Client: Which surface of the target does the antibody cover?

Consultant: A helical face of the CRISPR-associated endoribonuclease Cas2 from an unclassified Bacteroidota, where aromatic side chains lie among basic ones. All structures and binding effects here come from a prediction model, not from laboratory measurement.

Client: The target reads: MNNVIIVTYDISNNKTRTHFSKFLEKYGVRVQFSVYEIQNSKRILDIVQNAIQAKFKKRFESGDSVYLFKANHNDTIRYGSAALIDKDLIIL

The starting Fv reads: VH: QVQLVQSGAEVRKPGASVKVSCKASGDDLTIEEVSWVRQAPGQGLEWMGSIWLGTDLTAYAQKFQGRVTITADESTSTAYMELSSLRSEDTAIYYCARELLSILILDSWGKGTLVTVSS VL: DIQMTQSPSTLSASIGDRVTITCRASEGISNLLAWYQQKPGKAPKLLIYKASTLDSGAPSRFSGSGSGTDFTLTISSLQPDDFATYYCQQTFTETWTFGGGTKLEIK

This is the structural model for those sequences.
Amino acid sequence: MNNVIIVTYDISNNKTRTHFSKFLEKYGVRVQFSVYEIQNSKRILDIVQNAIQAKFKKRFESGDSVYLFKANHNDTIRYGSAALIDKDLIIL
Amino acid sequence: QVQLVQSGAEVRKPGASVKVSCKASGDDLTIEEVSWVRQAPGQGLEWMGSIWLGTDLTAYAQKFQGRVTITADESTSTAYMELSSLRSEDTAIYYCARELLSILILDSWGKGTLVTVSS
Amino acid sequence: DIQMTQSPSTLSASIGDRVTITCRASEGISNLLAWYQQKPGKAPKLLIYKASTLDSGAPSRFSGSGSGTDFTLTISSLQPDDFATYYCQQTFTETWTFGGGTKLEIK
Repeated sequence: MNNVIIVTYDISNNKTRTHFSKFLEKYGVRVQFSVYEIQNSKRILDIVQNAIQAKFKKRFESGDSVYLFKANHNDTIRYGSAALIDKDLIIL
Repeated sequence: QVQLVQSGAEVRKPGASVKVSCKASGDDLTIEEVSWVRQAPGQGLEWMGSIWLGTDLTAYAQKFQGRVTITADESTSTAYMELSSLRSEDTAIYYCARELLSILILDSWGKGTLVTVSS
Repeated sequence: DIQMTQSPSTLSASIGDRVTITCRASEGISNLLAWYQQKPGKAPKLLIYKASTLDSGAPSRFSGSGSGTDFTLTISSLQPDDFATYYCQQTFTETWTFGGGTKLEIK
């Protein structure tokens, strides 16, 4: 698995932010407080993007943002607890 | 494979409320959102609202705003729709259906619950 | 909420006919439109999603087209099993509005 999607977000409203994080937990793993790693698969990307479009973005406040970055898992440089991150090991 | 089991038929007088349940079963670990859709006799489908089972995140059609309350109990995988201030026009079959977010459709439907409002 | 207008409301046709049903959205909905078939006493069944993608359980005689505000469902050669009511539904916003339906009857 060379490419993954990194979802990062800055969402002001506590309820919206909690719902979004709980949603992302079903499709990926949390690597930092507002950062999730999900598979680069069409099905999962469609679910995440469709949910943002249809369910979450109406609740965003001014200045809120969500980014989806394509990243190479094997080329990512990791420090601290990030060095323990492996797709199979994070499921703990 | 998801199955949605709805509560039985209800009869109510005008002005009362009704609460219909929808329990998800099978391999439904992926059920996240449920829609409620009604259909009056001889009429079309009306989307009423939805709920995210793991949270209180709801959406309501403008027509039903203020009269419909959709809730859920995640521990029993059950959604509820309560419609208040009933009128004869609210006589309908009320369906619950799973929102399949991967392709944005309603893919698994309950068998429907007949609610009759007799004046 | 986005309004979905279907036409015609009733359509009479014979077996073998080519049939078209239209659906218009009050605002642009990209391609996020589904078509359902419903027979009396039954829940709706998916035919088409994302305007033009045929569900694996739907007969190949069904096709969909359109984007933005104007959409069409086509049955290339009508079969006896196709006499039913058809609904479009937009899923672009969080309120998943249905069209009013088109009842397809035997001529």

I number each chain sequentially, marking antibody residues VH or VL and leaving target residues unmarked. What do VH L101Y and VL E94Y do?

Consultant: This mutant is predicted to impair binding. Originally, the VH Leu101 backbone hydrogen-bonds to Asn50, and VL Glu94 forms salt bridges with Lys58 and Arg59. Tyrosine cannot supply that charge, but with no reliable pose the cause stays uncertain. The start remains the parent sequence.

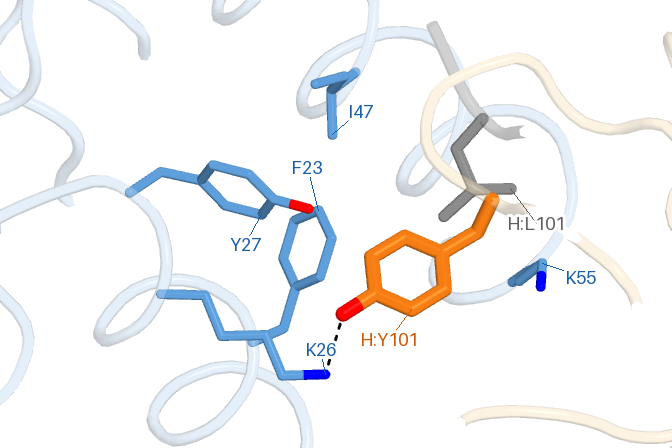
VH L101Y near Phe23, Tyr27 and Lys55, with the old side chain gray, the new one orange and target residues blue. These views use one predicted model apiece and draw its polar contacts as dashes; only those that persist from model to model count as bonds in the text.

Client: What about VH W52F, T55V and S102A?

Consultant: Together they are predicted to improve binding greatly, giving a new parent sequence. In CDR-H2, VH Phe52 keeps tryptophan's contact with Phe23 and trades Phe56 for Lys26. VH Val55 extends threonine's contact with His19 to Lys22, Phe23 and Lys26. VH Ala102 stays against Ile47 and adds a backbone hydrogen bond to Asn50. Compact nonpolar groups may suit these rings and lysine stems, though no edit earns the credit alone.

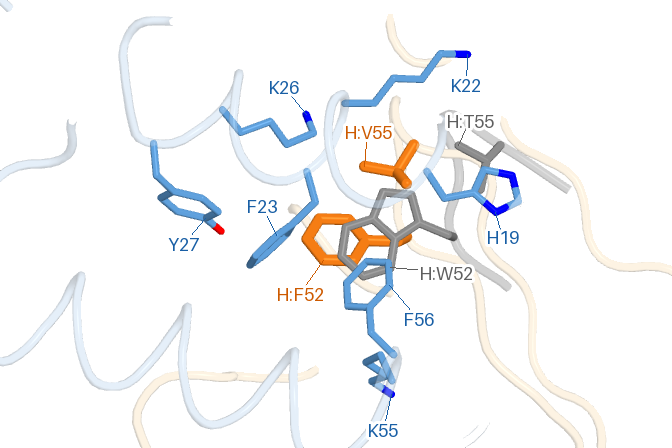
VH W52F and T55V near His19, Lys22, Phe23 and Lys26.

Client: And VH F52V with VL T91M and F92D?

Consultant: They are predicted to be deleterious, and the antibody docks differently. VH Val52 meets Ile47 instead of Phe23 and Lys26. VL Met91 gains a backbone bond to Ser41, while VL Asp92 leaves Gln53 and pairs with Lys42. The new polar contacts apparently fail to compensate.

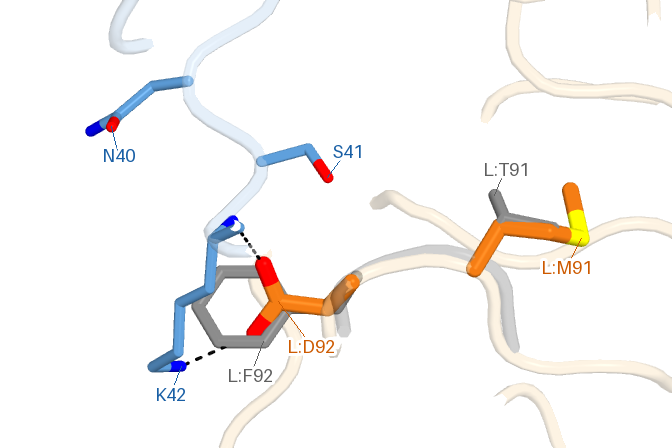
VL F92D and T91M near Ser41 and Lys42, with the parent overlaid.

Client: How do VL F92Y and T95P fare?

Consultant: This CDR-L3 pair is predicted to be beneficial and is carried forward. VL Tyr92 rests against Gln53, where phenylalanine made a backbone bond, and VL Pro95 grazes Lys58, where threonine had no lasting contact. VL Glu94 switches a salt bridge from Arg59 to Lys55. Proline may help by stiffening the loop.

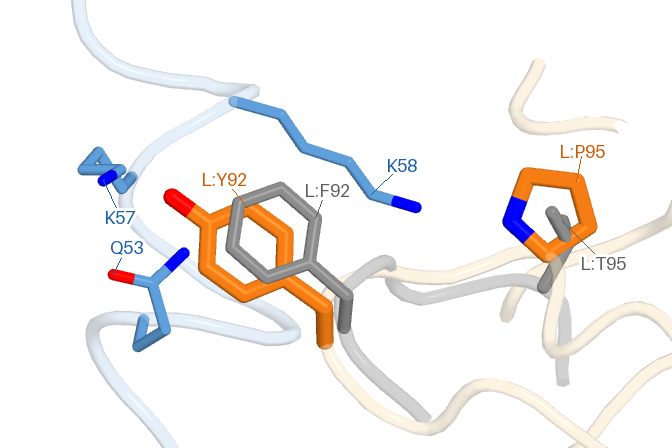
VL F92Y and T95P near Gln53, Lys57 and Lys58.

Client: What happens with VH F52M and L104H?

Consultant: The predicted effect is neutral, so the parent sequence stands. VH Met52 keeps Phe23 but exchanges Lys26 and Tyr27 for Lys55. VH His104 retains leucine's Asn50 contact, bonds to that residue's backbone and reaches Ala54 and Lys55. VH Leu101 loses its hold on Asn50 and Lys55, perhaps cancelling the gains.

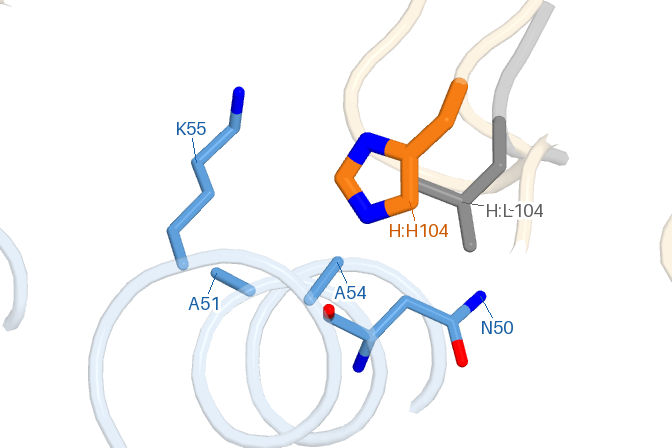
VH L104H near Asn50, Ala54 and Lys55.

Client: And VH D28T with D56G?

Consultant: These are predicted to be advantageous and join the parent sequence. VH position 28 has no steady contact either way, and VH position 56 merely brushes Lys15 instead of His19. VL Trp96 gains Ala54, but salt bridges to Lys26 and Lys58 disappear. Contacts hardly explain the result; glycine may ease the CDR-H2 turn.

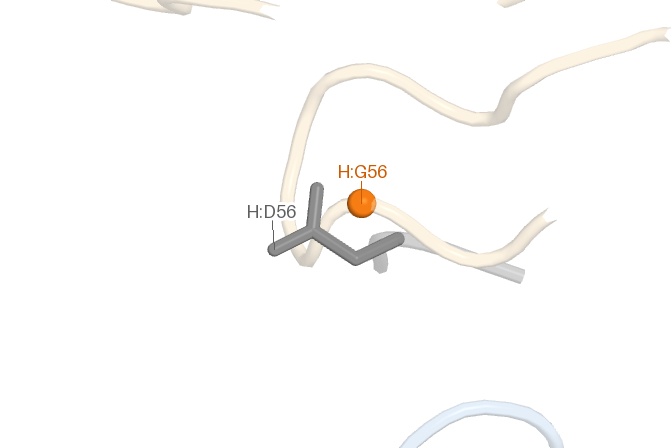
VH D56G with the parent overlaid and no target residue close enough to show.

Client: What of VH A102S with VL Y92R?

Consultant: That mutant is predicted to be severely damaging, and the pose shifts. VH Ser102 loses alanine's faint contacts with Tyr27 and Ile47. VL Arg92 abandons Gln53 for Asn13 and a salt bridge with Glu61, while VL Trp96 leaves Ala54. Arginine may be drawing the loop out of position.

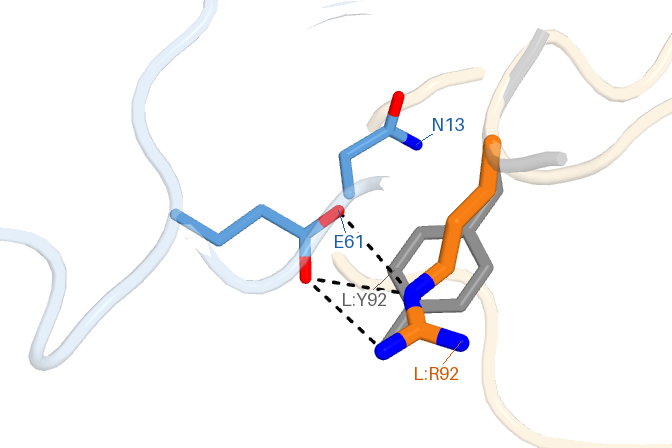
VL Y92R near Asn13 and Glu61, with the parent overlaid.

Client: How about VH T58A and L101I?

Consultant: Both together are predicted to be tolerated, without displacing the parent sequence. VH Ala58 gives up a marginal contact with Arg59. In CDR-H3, VH Ile101 keeps Phe23 and Lys55 and swaps Phe56 for Ala51, so a similar hydrophobic side chain seems to serve.

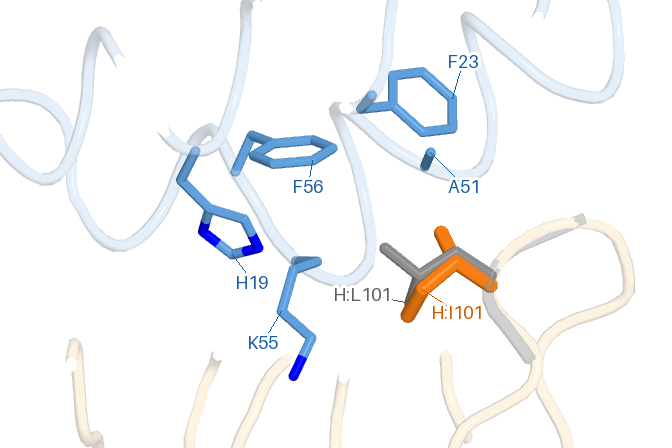
VH L101I near Phe23, Ala51, Lys55 and Phe56.

Client: And VH L101R with VL L32Y?

Consultant: They are predicted to impair binding sharply, and no dependable pose emerges. In the parent sequence, VH Leu101 nestles against Phe23, Lys55 and Phe56, and VL Leu32 against Asn50. Arginine would put positive charge beside Lys55, although the bulkier tyrosine could also be responsible.

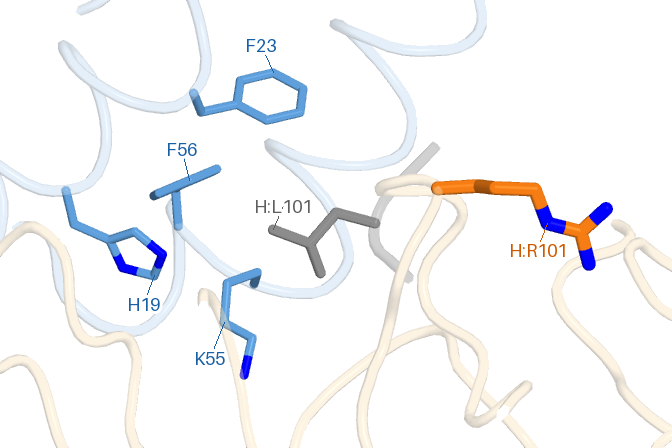
VH L101R overlaid on the parent complex near Phe23, Lys55 and Phe56.

Client: What about VH E32S with VL T91Y and Y92H?

Consultant: This combination is predicted to be strongly deleterious, with its placement unresolved. Serine cannot keep the salt bridge from VH Glu32 to Lys26. Tyrosine adds bulk where VL Thr91 skims Ala54, and histidine may disturb how VL Tyr92 holds Gln53.

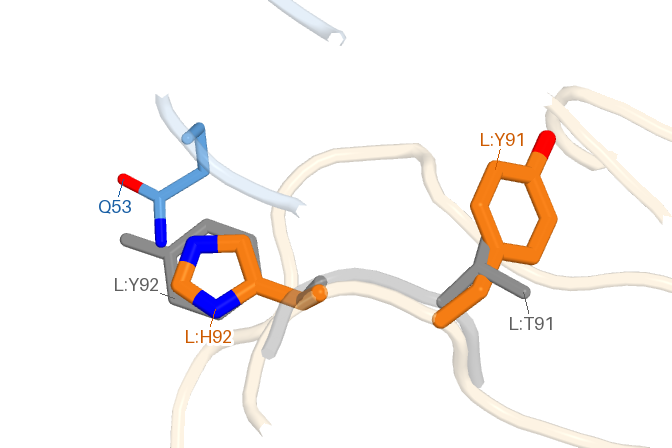
VL Y92H and T91Y overlaid on the parent complex near Gln53.

Client: How do VH L104F and VL K50L compare?

Consultant: Binding is predicted to be essentially unchanged, and neither is kept. VH Phe104 keeps Ala54, leaves Asn50 and spreads over Ala51, Lys55 and Phe56. VL Leu50 drops lysine's slight contact with Asn50. VL Glu94 loses Lys55, possibly offsetting the broader packing.

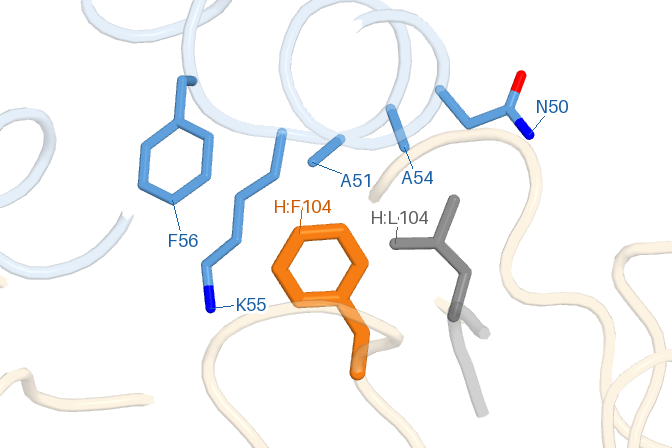
VH L104F near Ala51, Ala54, Lys55 and Phe56.

Client: And VH F52Y with V55T?

Consultant: The pair is predicted to be damaging. VH Phe52 by now lies against His19 and Lys22, and tyrosine keeps only His19. VH Thr55 touches Lys15 and Thr18 just as valine does. Each edit adds a hydroxyl, which may be costly to bury without a partner.

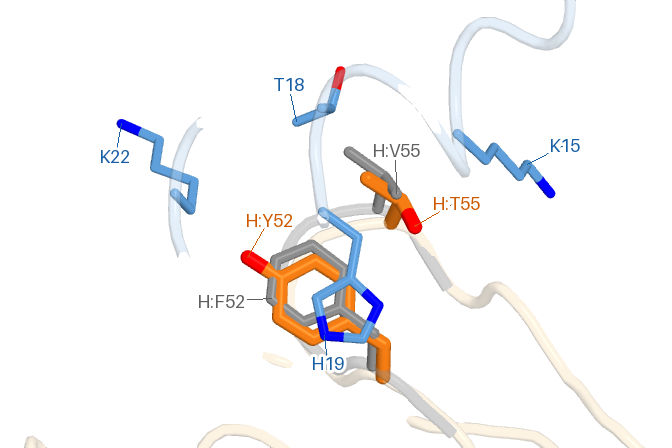
VH V55T and F52Y near Lys15, Thr18, His19 and Lys22.

Client: What do VH G56W and A102V do?

Consultant: They are predicted to impair binding. VH Trp56 only skims His19 and Lys22, as glycine did Lys15. VH Val102 meets Arg43 and Ile47 more fully than alanine and bonds to Asn50 through its backbone. Added contact does not explain a loss, but giving up glycine's flexibility might.

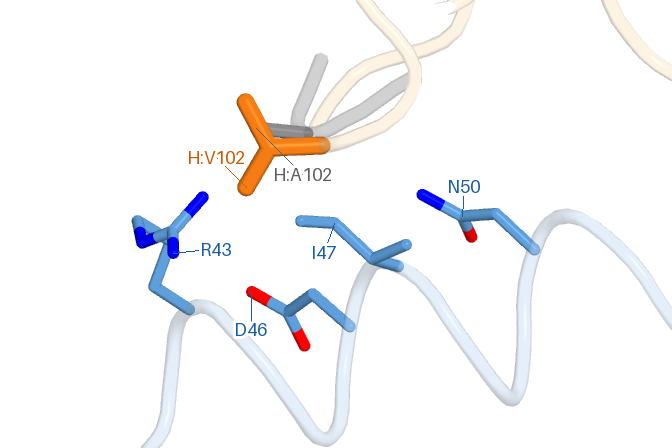
VH A102V near Arg43, Ile47 and Asn50, with the parent overlaid.

Client: What about VH E33D and VL S30G?

Consultant: This mutant is predicted to improve binding and becomes the parent sequence. In CDR-H1, the shorter VH Asp33 preserves glutamate's hydrogen bond to His19, while VL position 30 stays clear of the target. The contacts leave the gain unexplained.

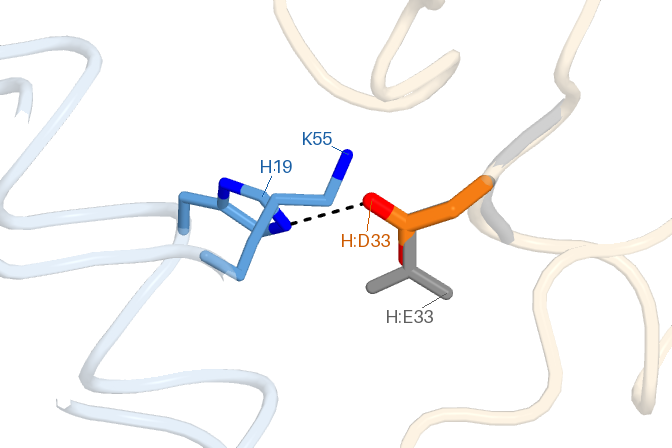
VH E33D near His19 and Lys55.

Client: And VL T91V, E94V and P95K?

Consultant: They are predicted to be highly deleterious, with a different pose. VL Val94 forfeits the salt bridges to Lys55 and Arg59, bonding through its backbone to Arg43. VL Val91 moves from Ala54 to Ser41, and VL Lys95 loses proline's light touch on Lys58. A more positive loop plausibly suits this basic patch poorly.

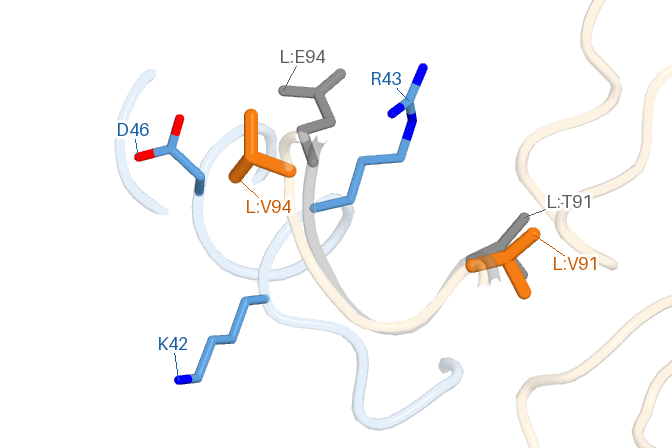
VL E94V and T91V near Lys42, Arg43 and Asp46, with the parent overlaid.

Client: How do VH F52L and VL L32G fare?

Consultant: The prediction is that they impair binding. VH Leu52 meets Phe56 instead of His19 and Lys22, and VL Gly32 has no side chain to cover Asn50. VH Asp33 turns from His19 to Lys55, and VH Glu32 loses Lys26. Smaller side chains may loosen the fit.

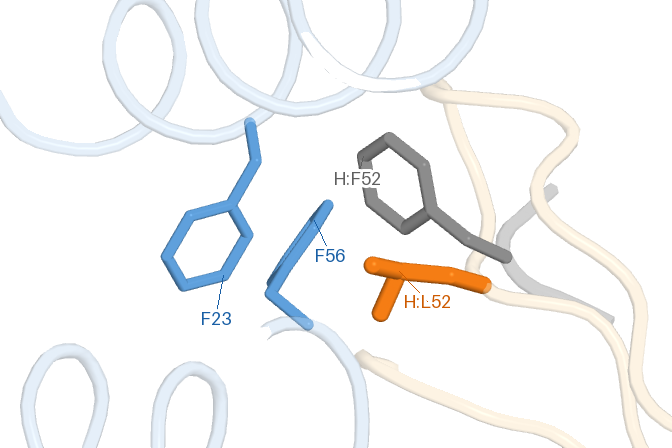
VH F52L near Phe23 and Phe56, with the parent overlaid.

Client: And VL T93H with E94F?

Consultant: These are predicted to be very damaging, leaving no trustworthy pose. Histidine enlarges VL Thr93, which lightly borders Gln53, Ala54 and Lys58. Phenylalanine removes the charge facing Lys55 and Arg59, a likely contributor.

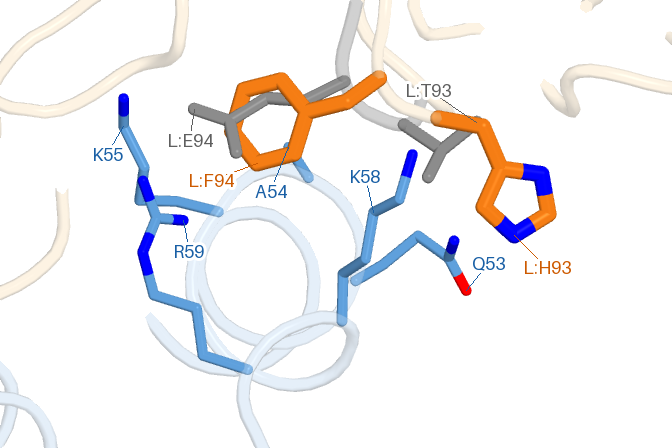
VL E94F and T93H overlaid on the parent complex near Gln53, Lys55 and Arg59.

Client: Which design comes out best overall?

Consultant: The one carrying VH D28T, E33D, W52F, T55V, D56G and S102A with VL S30G, F92Y and T95P. It is predicted to bind far better than the start, with a confidently modelled interface.

Its sequence is: VH: QVQLVQSGAEVRKPGASVKVSCKASGDTLTIEDVSWVRQAPGQGLEWMGSIFLGVGLTAYAQKFQGRVTITADESTSTAYMELSSLRSEDTAIYYCARELLAILILDSWGKGTLVTVSS VL: DIQMTQSPSTLSASIGDRVTITCRASEGIGNLLAWYQQKPGKAPKLLIYKASTLDSGAPSRFSGSGSGTDFTLTISSLQPDDFATYYCQQTYTEPWTFGGGTKLEIK

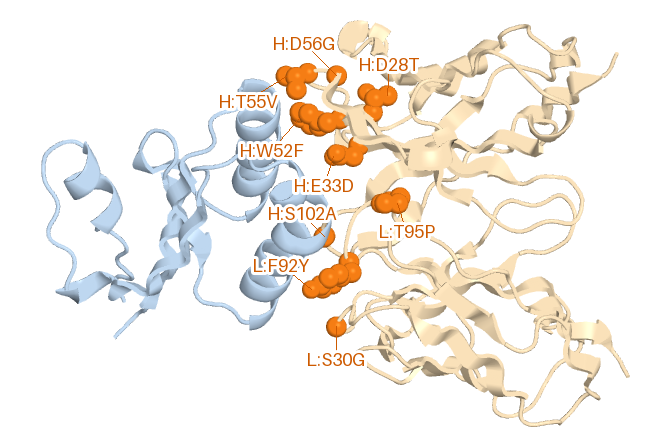
The final complex, with the target pale blue, the antibody pale orange and side chains differing from the start as orange spheres.

Client: So what does this target want from a binder?

Consultant: The predictions favor acidic side chains facing its basic ones: VH Glu32 at Lys26, VH Glu99 at Lys55, and VL Glu94 at Lys55 and Arg59, with VH Asp33 bonding to His19. They favor nonpolar packing from VH Phe52, Val55 and Leu57 along the Lys15 to Lys22 stretch, and leucine or isoleucine at VH 101 against Phe23 and Lys55. VL Leu32, Tyr92 and Trp96 cover Asn50, Gln53 and Ala54, while VH 104 appears to accept varied side chains.

They disfavor mutants that remove the charge at VL 94, replace VL Tyr92, put arginine or tyrosine at VH 101, or put valine, leucine or tyrosine at VH 52. Each of those edits comes with others, so the individual blame is inferred.